The target was an HI0074 family nucleotidyltransferase substrate-binding subunit from Sphaerochaeta.

Target sequence: MSRDIPWVNHLSHYALALSQLADAVVLAKQRSLSALEQQGMIHSFENTHELSWKLLRNYLKDQDIQKLYGPKDAVHAALAVGLIQEGKPWMDMIRDCGLIYDLEFTDEIVTRITGSYIHNFQKLLETFDGFRVK

Starting nanobody, numbered sequentially along the chain: QVQLVESGGGLVQAGGSLRLSCAASGSNIKYYIVGWYRQAPGKQRELVAAILGGSYRSYADSVKGRFTLSRDNAKNTVYLQMNSLKPEDTAVYYCNVANGKDYWGQGTQVTVSS

Modelled complex:
């Protein structure tokens, strides 16, 4: 059943996290975010990113690709098999996740989330949803 | 290549209604943020309403309670129902879909006369 496919539950959790991040992105397109709202977006970004690489890892393990210990490994393998088309935005996300507690980078990270990263997450959802529908 | 075709604009008296449509091709819009923006002469383009995924819809304060956003995934189309129109709603209305980059339609003119 669907519960026996290892990555399908990860896809569901990813989709929920992405919808929450996208709510924050839509708000940012309407007006400037307060400092609290920016932090909410950034933590939603971190959560969505974590779920994205775990989704990649679980799918790739189901395809017999081993030794995926962290997000960099997952990105490299996903790029090699064509699950993602560009590595740079995904590597930039890893860097930005390491900077989320440094307030001097908040505006830059918010800008990259709204202008770039949201598109990468949405494309990944479309890709995996297509696999599930067969 | 993503293509967006807006329709439904026109001239209407204040208090009237219009329904805008945005038909998309080249992208399955259910996965992406789809927005209606508007631009009045001499003003910056502003977000009017946006829809994402399931039931979340966001509206600019100036249109809340008057405009309703809906989506038909089978037709790959987003609608903006505009009620109780005011002269300040006069603008070119643009559909936007983000799929790797921002895609825009050519716009549809809405003119609300007093």

Every structure and binding effect here was computed rather than measured.

Round 1 made Y56K in the binder's CDR2, and the predicted binding verdict was strongly favorable. The tyrosine had rested against target D23 and V26. The lysine stayed against D23 and formed a salt bridge with it, so pairing a positive charge with that carboxylate probably accounted for the gain. This variant became the reference, the best design so far and the base for further mutations.

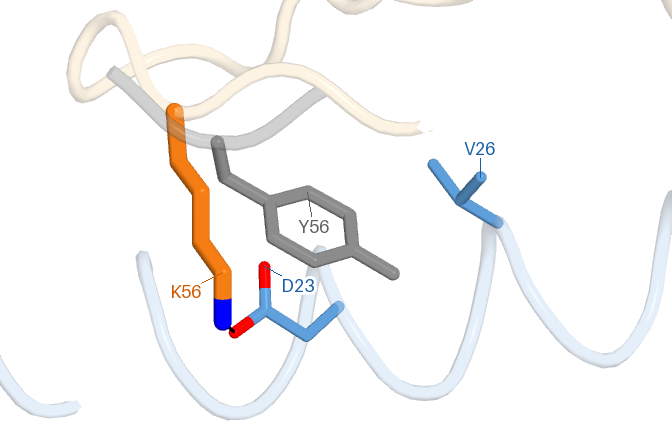
Y56K beside target D23 and V26, with the old side chain in gray, the new one in orange and target residues in blue. These views use one predicted model apiece and draw its polar contacts as dashes; some don't hold up in repeat predictions, and the text doesn't count them.

Given Y31R in CDR1, the round 2 variant was expected to fall far short of the reference in binding. The tyrosine had lain across target L125, E126 and D129 and hydrogen-bonded to D129. Arginine might seem a natural partner for those acids, but the variant could not be placed reliably on the target, so blaming the lost ring was only an inference. Y31 stayed.

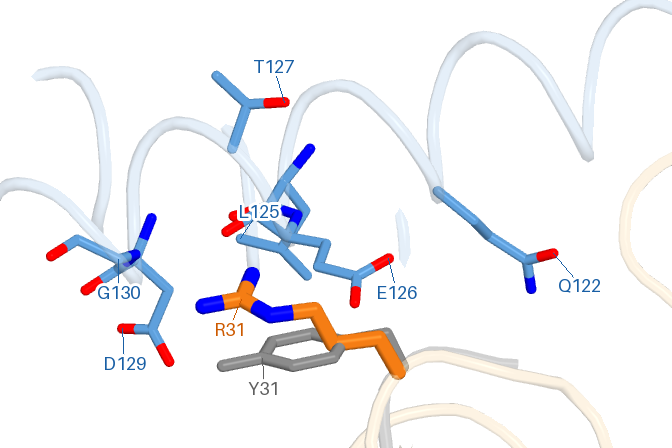
Y31R laid onto the earlier design's pose, with target Q122, L125, E126 and D129 among the residues drawn.

Round 3 introduced N28S in CDR1, which was computed to be strongly destabilizing for binding. The asparagine had only grazed target E126, and the serine made no persistent contact. So small a difference did not explain the size of the penalty. N28 was retained.

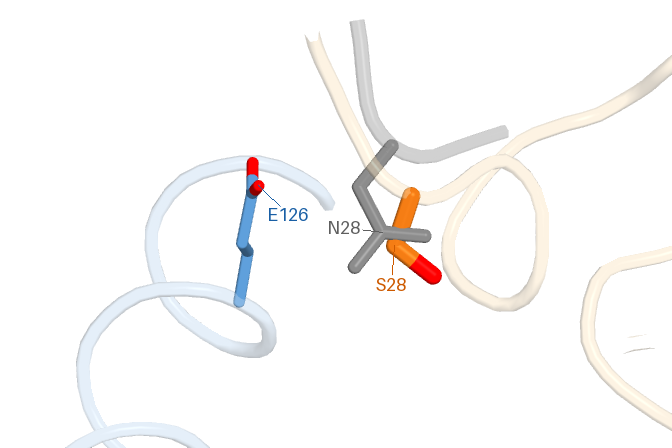
N28S near target E126.

In round 4, the verdict on L52S in CDR2 was improved predicted binding. The leucine had covered target A22, D23 and V26. The serine still met A22 and V26 and added a hydrogen bond to D23, while binder K56 lost its salt bridge to that aspartate. Elsewhere, binder Y31 gained a backbone hydrogen bond to target Q122, and binder I33 and A98 reached target K29 and H119, respectively. A smaller, polar residue may have let the nanobody settle more snugly. L52S joined Y56K in the reference.

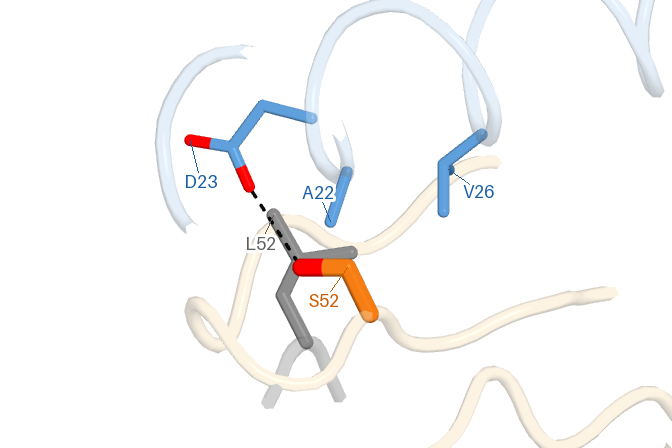
L52S with target A22, D23 and V26.

For Y31L in round 5, the modelled binding verdict was strongly unfavorable. Leucine kept the contacts with target L125 and E126, but lost D129 altogether, along with the backbone hydrogen bond to Q122. Binder Y32 also came away from target K123, and a new hydrogen bond from binder S27 to target E126 did not compensate. Hydrophobic bulk alone seemed insufficient here, and the mutation was dropped.

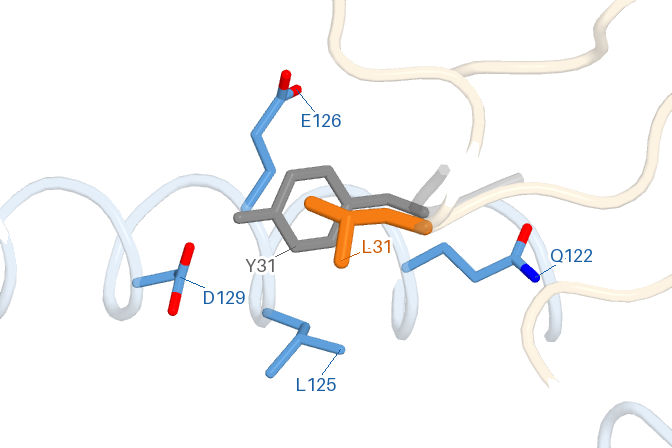
Y31L with target Q122, L125, E126 and D129.

With I33K in CDR1, the round 6 variant was expected to bind far less well than the reference. The isoleucine had nestled against target V25, V26 and K29, whereas the lysine variant gave no trustworthy pose. Putting a charge against two valines and beside another lysine was plausibly costly. The reference kept I33.

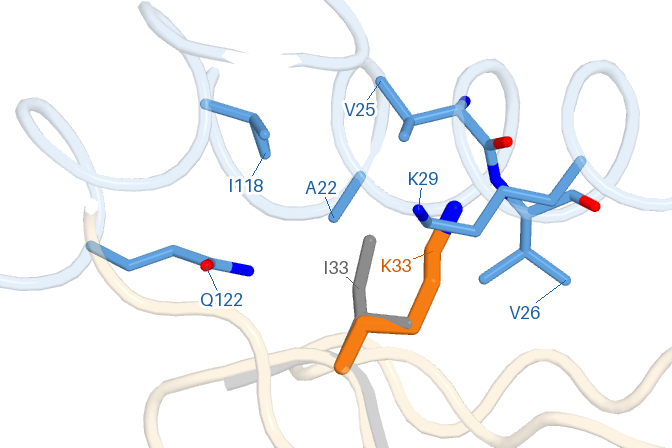
I33K laid onto the earlier design's pose, among target A22, V25, V26, K29, I118 and Q122.

Round 7 brought K56F, predicted to be stabilizing for binding. The lysine, without its salt bridge since L52S, had simply leaned on target D23 and V26. Phenylalanine touched the same pair, while binder A98 lost its contact with target H119. With binder S52 now bonded to the aspartate, a nonpolar ring probably suited this packing role better than an unpaired charge. F56 was carried forward.

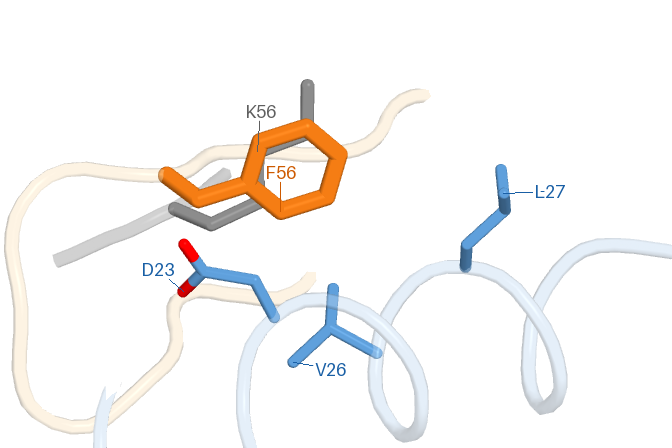
K56F with target D23, V26 and L27.

The verdict on Y59N in CDR2, in round 8, was essentially unchanged predicted binding. Both residues merely brushed target Q30, suggesting that this ring contributed little. Binder S58 lost its hydrogen bond to Q30 at no evident cost. The reference stood.

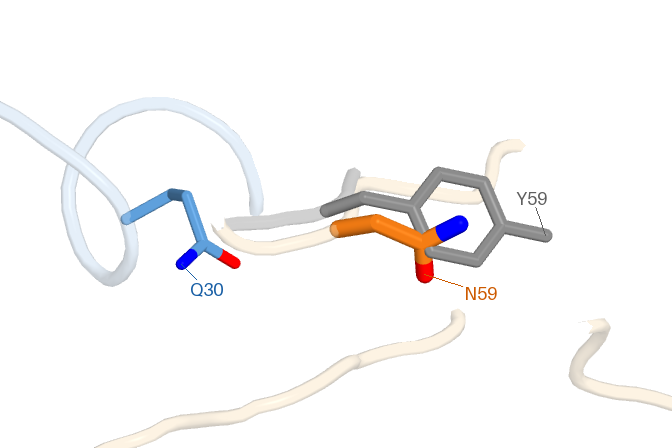
Y59N near target Q30.

Round 9 combined G54P and S58N in CDR2, and the computed binding verdict was neutral. The glycine had skimmed target S19, and the proline had no lasting contact. At position 58, the serine's hydrogen bond to target Q30 gave way to asparagine packing against V26, while binder S52 lost touch with target A22. The two mutations could have been individually harmless or could have offset each other. Neither was kept.

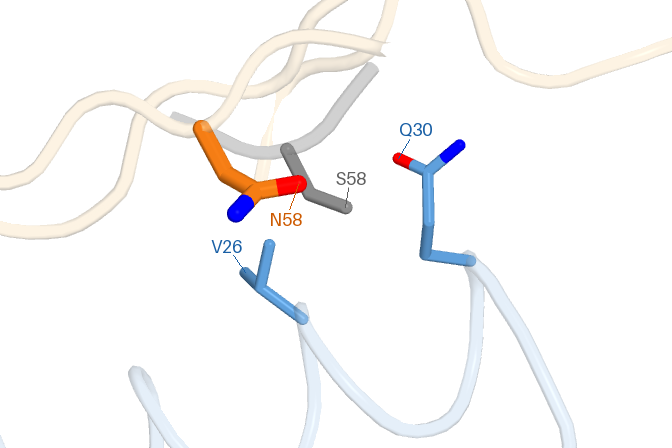
S58N with target V26 and Q30.

Given I51V in CDR2, the round 10 variant was expected to roughly equal the reference in binding. Isoleucine and valine each made only glancing contact with target V26, so trimming one carbon changed little at the interface. I51 remained.

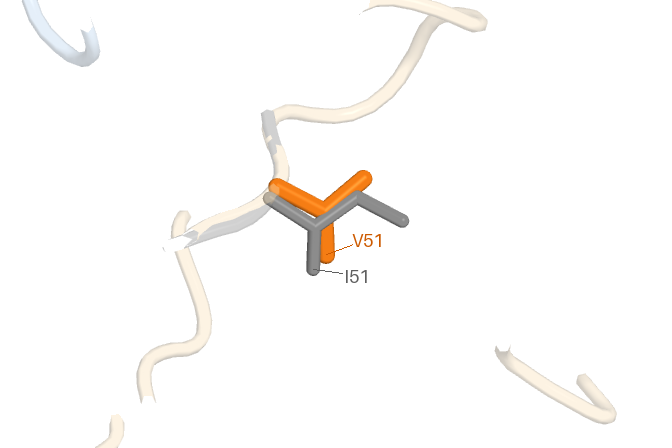
I51V, with no target residue close enough to be drawn.

Round 11 tried I33L, which was modelled as destabilizing for binding. Leucine held on to target V25 and K29 but lost V26, although binder F56 and S58 gained packing against target L27 and Q30, respectively. Since leucine matches isoleucine in size and is similarly hydrophobic, the result pointed to shape, with the beta-branched side chain apparently fitting this helix better. The mutation was set aside.

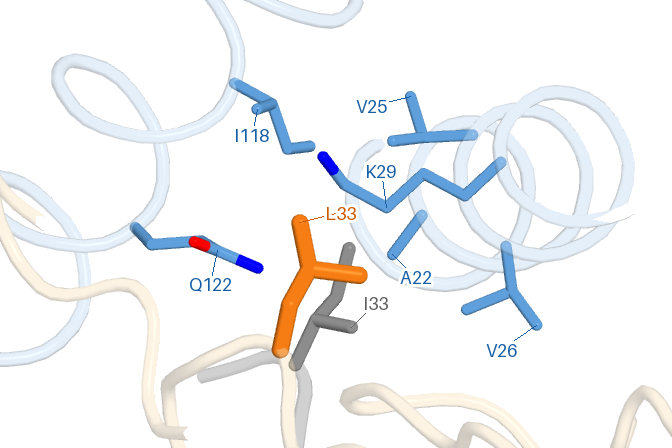
I33L among target A22, V25, V26, K29, I118 and Q122.

In round 12, the verdict on Y31V was greatly reduced predicted binding. Valine preserved the backbone hydrogen bond to target Q122 and the contacts with L125 and E126, but did not reach D129. Binder S58 also traded its hydrogen bond to target Q30 for simple packing. Because the Q122 bond survived here, the missing ring and its hydroxyl bond to D129 looked like the common cost of replacing this tyrosine. Y31 was kept.

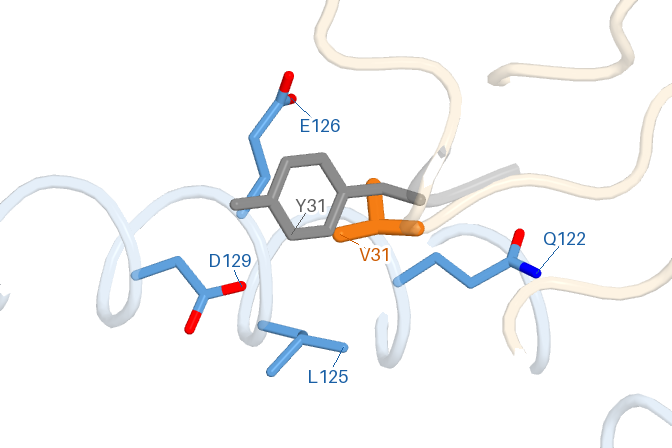
Y31V with target Q122, L125, E126 and D129.

For F56M with S58Q in round 13, the predicted binding verdict was unfavorable. Methionine retained the ring's contact with target D23 but not V26. Glutamine lay against V26 and L27 instead of hydrogen-bonding to Q30 as the serine had. Losing the ring was a reasonable suspect, since the Q30 bond had vanished harmlessly before, but neither mutation was tested alone. Both were discarded.

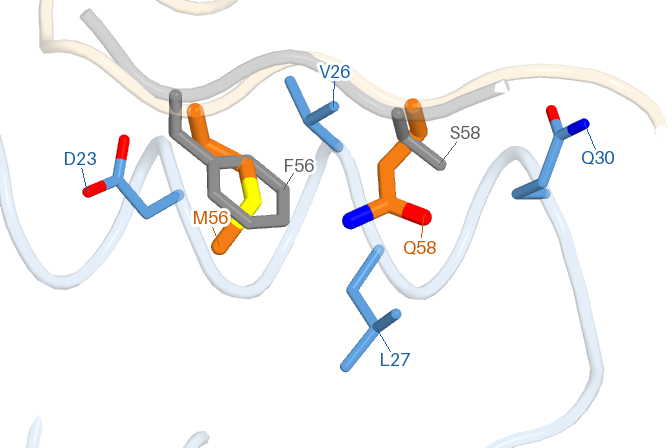
F56M and S58Q with target D23, V26, L27 and Q30.

Round 14 placed Y31L on the reference that now carried F56, and the variant was expected to fall far short of it in binding. Leucine again touched target L125 and E126 while giving up the hydrogen bonds to Q122 and D129. Binder S27 bonded to target E126 and binder I33 reached target A22, but these gains apparently could not replace the tyrosine. The reference was unchanged.

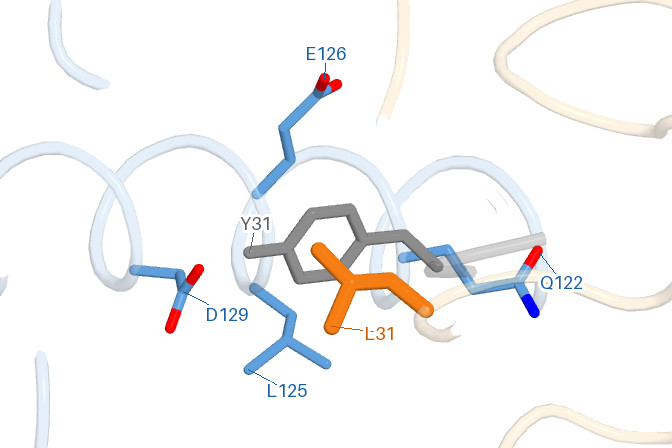
Y31L beside target Q122, L125, E126 and D129.

Round 15 made I33Q, computed to be strongly destabilizing for binding. Glutamine kept the contact with target V26 and hydrogen-bonded to K29, but lost the isoleucine's packing against V25 and K29. Binder S52 and F56 picked up target V26 and L27, respectively. A polar amide seemed a poor exchange for a close hydrophobic fit, and I33 stayed.

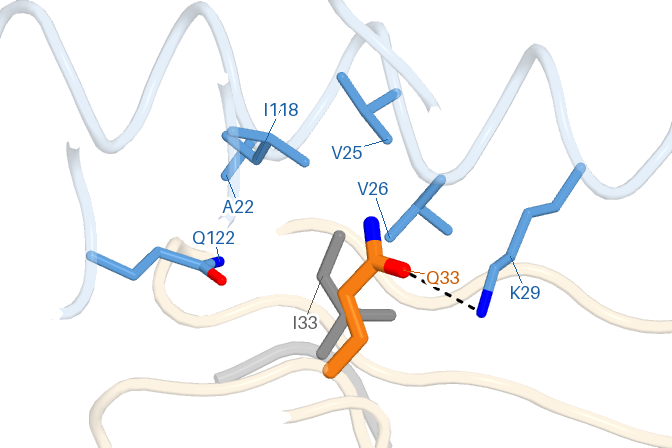
I33Q among target A22, V25, V26, K29, I118 and Q122.

Round 16 paired R57A in CDR2 with N99T in CDR3, and the verdict was improved predicted binding. The arginine had made no stable target contact, and the alanine only just reached V26. Asparagine and threonine alike grazed target H119. The clearer change was at binder S58, which moved its hydrogen bond from target Q30 to the backbone of V26 and now packed against Q30. A small adjustment of CDR2 may have helped, but the mutated residues' own contacts did not explain the gain, and neither could be credited alone. Both were kept.

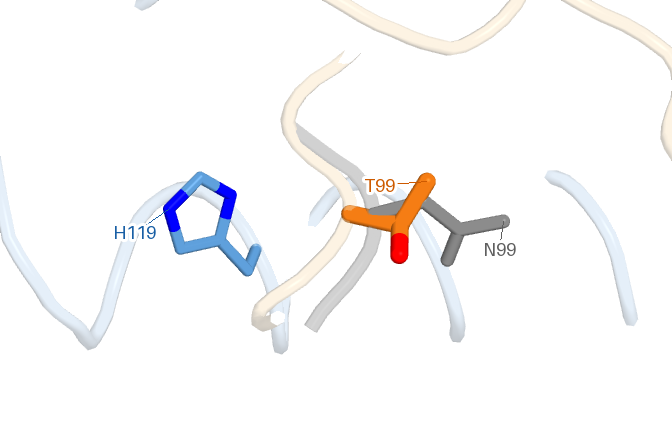
N99T near target H119.

That variant was the best overall. It differed from the start by L52S, Y56F, R57A and N99T, and was predicted to bind far better, with a confidently modelled interface.

Final sequence: QVQLVESGGGLVQAGGSLRLSCAASGSNIKYYIVGWYRQAPGKQRELVAAISGGSFASYADSVKGRFTLSRDNAKNTVYLQMNSLKPEDTAVYYCNVATGKDYWGQGTQVTVSS

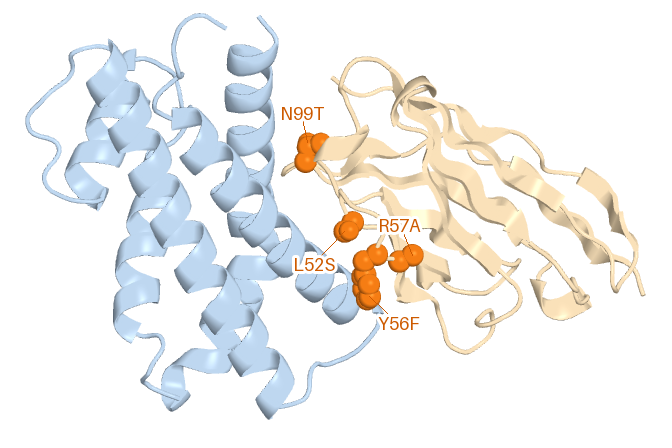
The whole final complex, with the target in pale blue, the binder in pale orange and side chains that differ from the start as orange spheres.

The predictions favored a binder that gripped two helical stretches of this target. Along target Q122 to D129, they called for tyrosine at binder position 31, packed against L125 and E126 and hydrogen-bonded to D129. Binder Y32, never varied, added a bond to E126. Along target A22 to Q30, they preferred isoleucine at binder position 33 against V25, V26 and K29. Target D23 appeared to reward a polar partner, first lysine at binder position 56 and then a small serine at 52. With that serine present, phenylalanine did better than lysine at 56. Binder S58 and the untested framework residues L47 and A60 completed the interface around target Q30.

The substitutions tried at binder positions 51 and 59 made little predicted difference, and R57A and N99T were supported only as a pair. The changes the predictions argued against were arginine or aliphatic residues at 31, charged, polar or differently branched residues at 33, F56M together with S58Q, and N28S, despite that residue's marginal contact with the target.